Engineer: The target is an archaeal exosome protein: MNDKIEITVDAIVHATEDISKIFQAFEILELQEDDFTINETTGHFDNPIVMLNAKIVKKQALNFLKRLIELLPQEQIDELIDEIEERTVDSRFHMRLDKQELVKGNVTISEKDTIKLKIHTPIYNKKDTVKTFTEIFQIAN

The starting nanobody, numbered sequentially, is: QLQLVESGGGLVQAGGSMRLSCAASRNGNVERMGWHRQAPGKQRELVAKIILSRPDYADSVKGRFTISRDNTKNTVYLQMNSLKVEDTAVYYCAARNFQKNESYWGQGTQVTVSS

Backbone model:
Amino acid sequence: MNDKIEITVDAIVHATEDISKIFQAFEILELQEDDFTINETTGHFDNPIVMLNAKIVKKQALNFLKRLIELLPQEQIDELIDEIEERTVDSRFHMRLDKQELVKGNVTISEKDTIKLKIHTPIYNKKDTVKTFTEIFQIAN
Amino acid sequence: QLQLVESGGGLVQAGGSMRLSCAASRNGNVERMGWHRQAPGKQRELVAKIILSRPDYADSVKGRFTISRDNTKNTVYLQMNSLKVEDTAVYYCAARNFQKNESYWGQGTQVTVSS
Repeated sequence: MNDKIEITVDAIVHATEDISKIFQAFEILELQEDDFTINETTGHFDNPIVMLNAKIVKKQALNFLKRLIELLPQEQIDELIDEIEERTVDSRFHMRLDKQELVKGNVTISEKDTIKLKIHTPIYNKKDTVKTFTEIFQIAN
Repeated sequence: QLQLVESGGGLVQAGGSMRLSCAASRNGNVERMGWHRQAPGKQRELVAKIILSRPDYADSVKGRFTISRDNTKNTVYLQMNSLKVEDTAVYYCAARNFQKNESYWGQGTQVTVSS
């Protein structure tokens, strides 16, 4: 496995959400509360929102990927592989998880109210993009 | 170096109230402040934390304890009501600066609840 994998994790915590439960949900993917940076800002109508950001590398990034792939439904993994070219910009693969489902203990892809993941790895030649991310998504198989 | 100084501990009768304070020596830009406690013969446990302005409590103290912070004074408070003998412990203040990945602990203050 390429040990230069870098993963960014971004989430928004709305004013009505329990931030501690969101941190607990990330433990399913082996991220701890202390792995995040926290920034408070304002959303629409000056409502406070909290932005959570984590950047994980090396062994922690590999562990995160193994758990992610283990817990995602296989049909969703197959869809991610089919969509590598559409999801990859500048050697970064983009995907989104359902935040509400993660709080319930389930890992699944969503496009609404999401946790954003970016998976970066060195790709020296663009023609290798599909091969590279296919190998990443087959790490647990 | 950021230092945390607890105050307000002491002896109180069961059913009573007590307020703990923890002052940071300077603005440390700490997003999380909180209180942990350690009773004799037991492991240290989280009592309450506040991340930015959002509190969270251990189940054993919900409804009885309230955490608050005053960012202008770099101070976190723990208001403890309806105290029980099992609340007897050394209470430690803790804070974390997430940006610097640094955590800070106070030296602790004794709370003793007598029946």

Analyst: All structures and outcomes here come from computational predictions rather than measurements.

Engineer: The first mutant is E31V, in CDR1, where the binder's Glu31 only grazes target Ile38. Would it help or hurt the interaction?

Analyst: It is predicted to hurt, so the starting design remains the parent sequence. The mutant has no reliable pose, and that faint contact doesn't explain the loss.

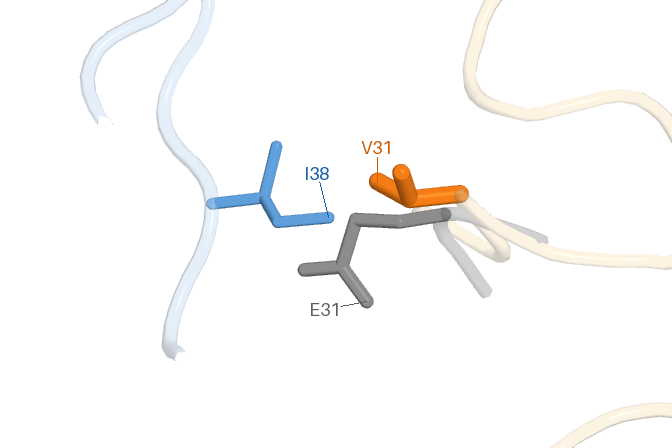
E31V is overlaid on the parent's pose near target Ile38, with the old side chain gray, the new one orange and the target blue. In every panel, a dashed line is a polar contact in that particular model; some don't hold up in repeat predictions, and the text doesn't count them.

Engineer: In CDR2, Arg54 hydrogen-bonds to the target's His14 backbone and rests against its Ile19. Is R54W an upgrade?

Analyst: Yes, a large predicted upgrade, and it enters the parent sequence. Trp54 lies across target Thr16, Glu17, Asp18 and Ile19 and hydrogen-bonds to the Glu17 backbone. The broad ring probably covers this loop and helix edge better. Elsewhere, binder Glu31 settles against target Ile38, while binder Asp56 loses its hydrogen bond to target Ser20.

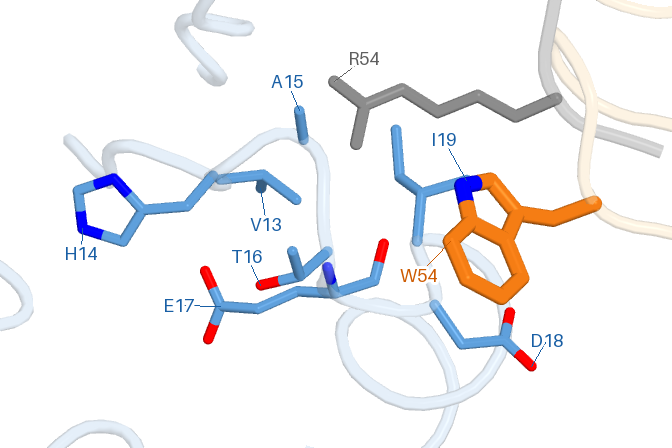
R54W is shown with target residues Val13 through Ile19.

Engineer: Val30 in CDR1 has no lasting target contact, and Asp56 in CDR2 sits against target Ser20. Would V30L+D56T make a stronger or weaker binder?

Analyst: Neither; predicted binding is comparable, and the parent sequence stays. Leu30 finds no steady partner either. Thr56 hydrogen-bonds to target Ser20, without evident benefit in this pairing.

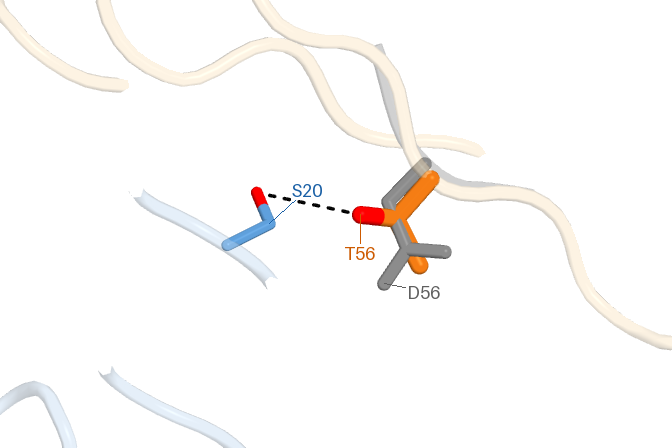
D56T is shown beside target Ser20.

Engineer: Arg96 in CDR3 lies against target Asp34, forming a salt bridge and a hydrogen bond to its backbone. Does R96F improve or worsen binding?

Analyst: It worsens predicted binding greatly and is dropped. No dependable pose emerges, probably because phenylalanine supplies neither the charge nor the hydrogen bond donor that the aspartate pairs with.

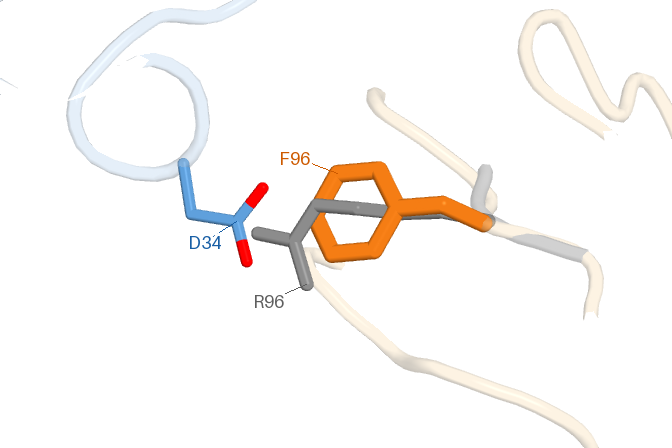
R96F is overlaid on the parent's pose beside target Asp34.

Engineer: Asn101 in CDR3 makes no consistent contact with the target. Would N101K help or hurt?

Analyst: Neither, really, in the prediction, so Asn101 stays. Lys101 brushes target Asp35 and Thr37, while binder Gln99 loses a hydrogen bond to target Asn39. These small changes may offset each other.

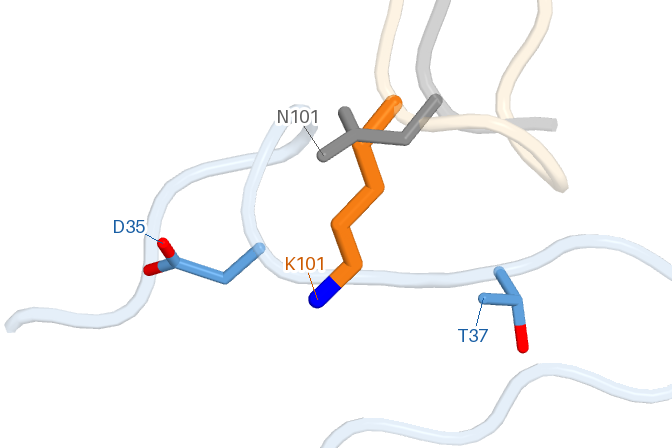
N101K is shown with target Asp35 and Thr37.

Engineer: Lys49 in CDR2 forms a salt bridge with target Glu33, as binder Arg96 does with target Asp34. Is K49E+R96D an upgrade?

Analyst: No, it's a steep predicted downgrade with no trustworthy pose, and the parent sequence stands. Acids facing acids probably repel, though this mutant can't tell us how much each replacement costs.

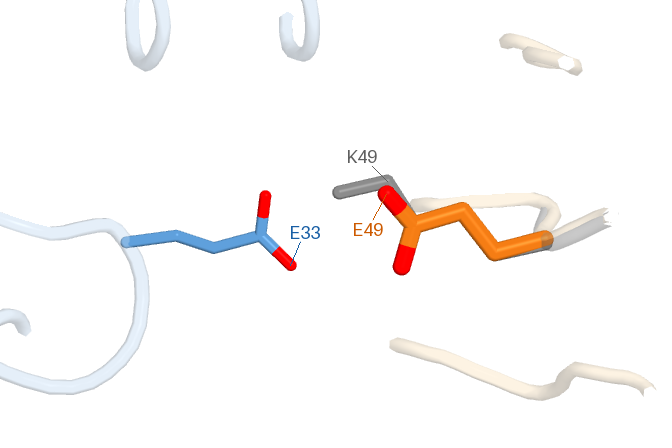
K49E is overlaid on the parent's pose beside target Glu33.

Engineer: Lys100 in CDR3 has no steady partner on the target. With K100I, would you call the binder stronger or weaker?

Analyst: Stronger, as modelled, and Ile100 joins the parent sequence. It has no steady partner either, so the contacts don't explain the gain.

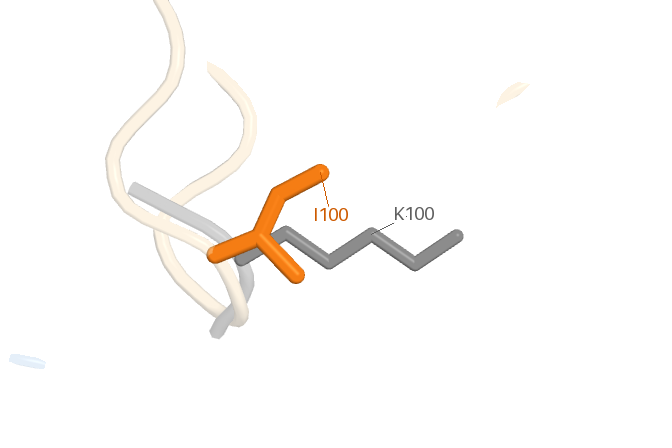
K100I is shown with no target residue close enough to draw.

Engineer: Arg32 in CDR1 leans on target Glu33 and forms salt bridges with it and Asp34. Can you tell me whether R32N improves or worsens binding?

Analyst: It is predicted to worsen it sharply, so Arg32 stays. The mutant can't be placed with confidence. Asparagine is short and neutral, and presumably can't hold that acidic pair.

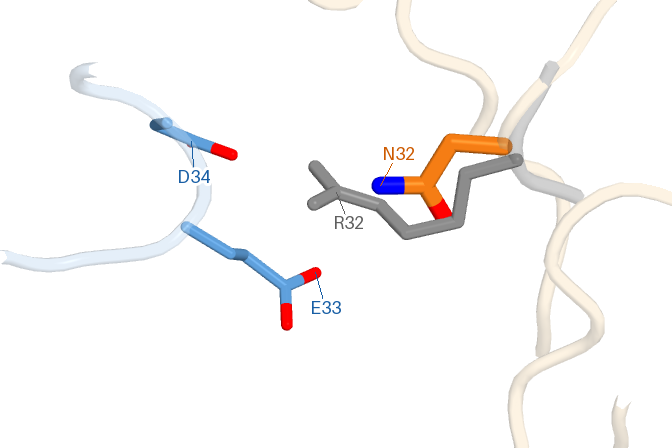
R32N is overlaid on the parent's pose near target Glu33 and Asp34.

Engineer: With Ile100 beside it, binder Asn101 now lightly touches target Phe36 and Thr37. Would N101K help or hurt here?

Analyst: Neither; the prediction hardly moves, and the parent sequence is unchanged. Lys101 hydrogen-bonds to the target's Asp35 backbone, and binder Ile51 and Phe98 come against target Glu33. Added contacts evidently don't guarantee a gain.

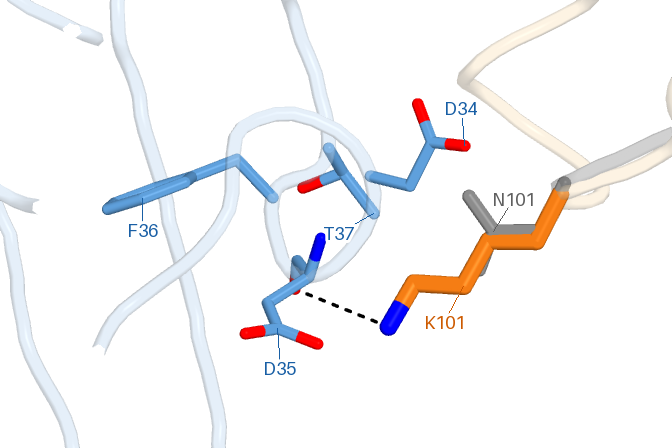
N101K is shown with target Asp34, Asp35, Phe36 and Thr37.

Engineer: Binder Asp56 still rests on target Ser20. Is D56T alone an upgrade?

Analyst: No, it's a predicted sideways move and isn't kept. Thr56 hydrogen-bonds to that serine, and binder Phe98 gains contact with target Thr37. Such a bond may gain little over bonding to water.

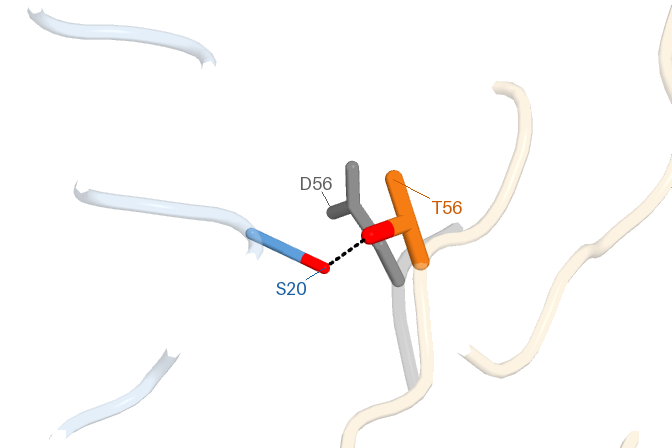
D56T is shown next to target Ser20.

Engineer: Binder Arg96 retains its salt bridge, packing and backbone hydrogen bond with target Asp34. Would R96F make this parent sequence a stronger or weaker binder?

Analyst: Far weaker, by prediction, so Arg96 stays. Again there is no convincing pose, which suggests that Ile100 can't make up for the arginine's polar contacts.

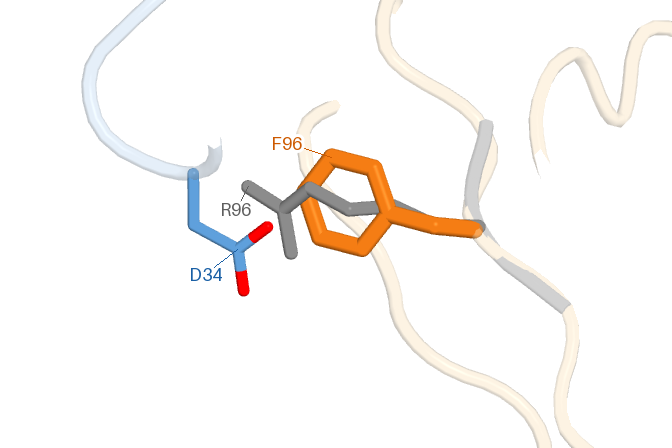
R96F is laid onto the parent's pose next to target Asp34.

Engineer: Binder Arg32 still bridges target Glu33 and Asp34. Does R32H improve or worsen binding?

Analyst: It worsens modelled binding severely and is set aside, with no reliable placement. Histidine is shorter and mostly uncharged at neutral pH, so like asparagine it probably lacks the reach and charge this site favors.

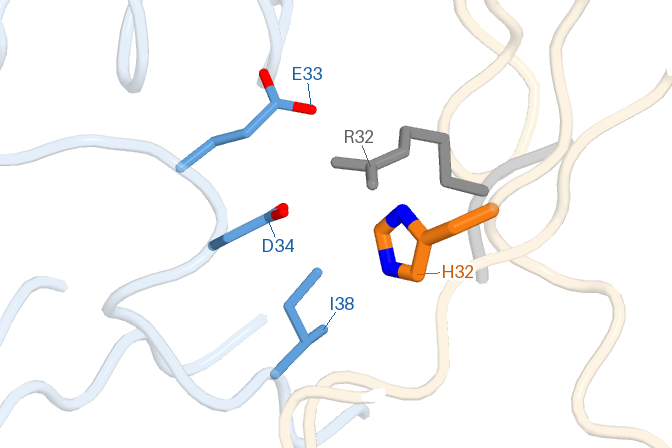
R32H is overlaid on the parent's pose near target Glu33, Asp34 and Ile38.

Engineer: Binder Asp56 sits against target Ser20, and binder Asn101 skims target Phe36 and Thr37. Would D56T+N101K help or hurt?

Analyst: It is predicted to help, and both replacements enter the parent sequence. Thr56 hydrogen-bonds to target Ser20, and Lys101 to the target's Asp35 backbone. Binder Lys101 and Phe98 both lie against target Thr37. Each replacement alone looks neutral in the same parent, so small benefits may be adding up.

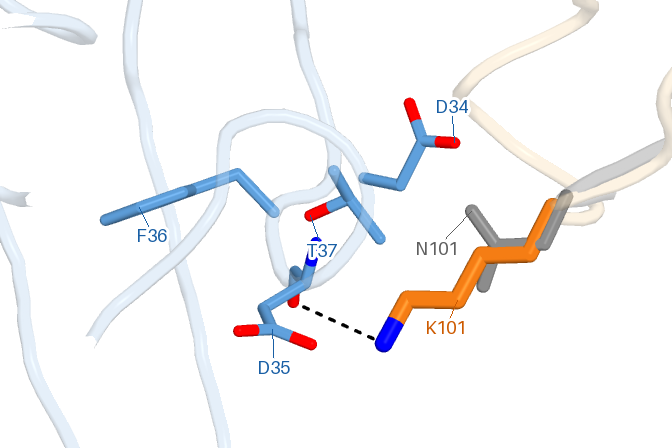
N101K is shown among target Asp34, Asp35, Phe36 and Thr37.

Engineer: Phe98 in CDR3 nestles against target Thr37 and Ile38. Is F98W an upgrade?

Analyst: No, it's a large predicted downgrade, and Phe98 stays. The mutant has no well-defined pose. The bigger ring may not fit against this target strand.

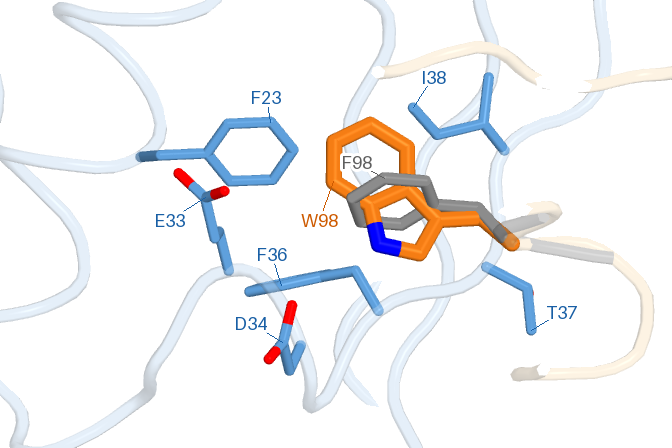
F98W is shown with target Phe23, Glu33, Asp34, Phe36, Thr37 and Ile38.

Engineer: F98Y adds a hydroxyl to that same binder ring beside target Thr37 and Ile38. Is the result stronger or weaker?

Analyst: Much weaker in the prediction, so it isn't kept. Tyr98 contacts target Phe23 and Ile38 and hydrogen-bonds to Glu33, but no longer rests on Thr37. The hydroxyl may shift the ring or disturb the salt bridges to that glutamate. Together with F98W, this suggests little room for anything beyond phenylalanine.

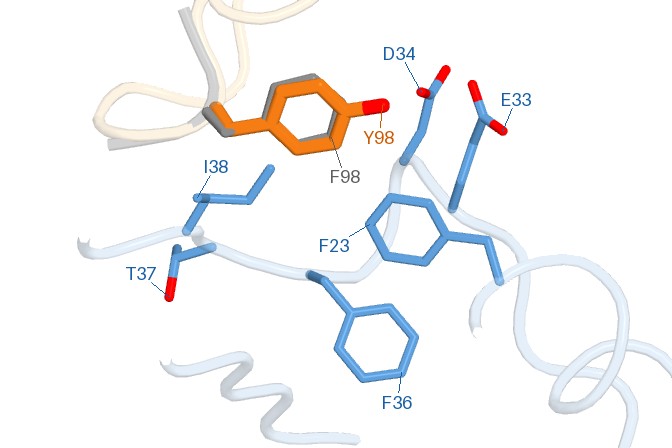
F98Y is shown with target Phe23, Glu33, Asp34, Phe36, Thr37 and Ile38.

Engineer: Which design comes out best overall?

Analyst: The one carrying R54W+D56T+K100I+N101K, which has a confidently modelled interface and is predicted to bind far better than the start: QLQLVESGGGLVQAGGSMRLSCAASRNGNVERMGWHRQAPGKQRELVAKIILSWPTYADSVKGRFTISRDNTKNTVYLQMNSLKVEDTAVYYCAARNFQIKESYWGQGTQVTVSS

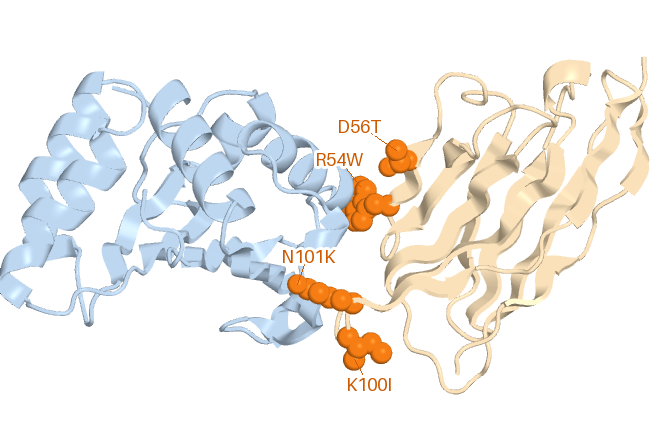
The whole final complex is shown with the target pale blue, the binder pale orange and side chains that differ from the start as orange spheres.

Engineer: What does this target want from a binder?

Analyst: The predictions favor long, positive side chains facing target Glu33 and Asp34. Binder Arg32 and Arg96 have the clearest support, while Lys49 shares the patch but is never replaced alone.

They also favor a broad aromatic, Trp54, over target Thr16 to Ile19, and a plain phenyl ring, Phe98, against target Thr37 and Ile38. Binder Ile51 adds packing on target Ile19 and Phe23, and binder Leu52 on target Glu40 and Val50, though neither is varied. The binder's hydrogen-bonding Thr56 and Lys101 are favored as a pair, and its Ile100 is favored without any steady contact.

The predictions argue against shorter, uncharged replacements for either arginine, acids facing the acidic patch, tryptophan or tyrosine at binder position 98, and valine at binder position 31.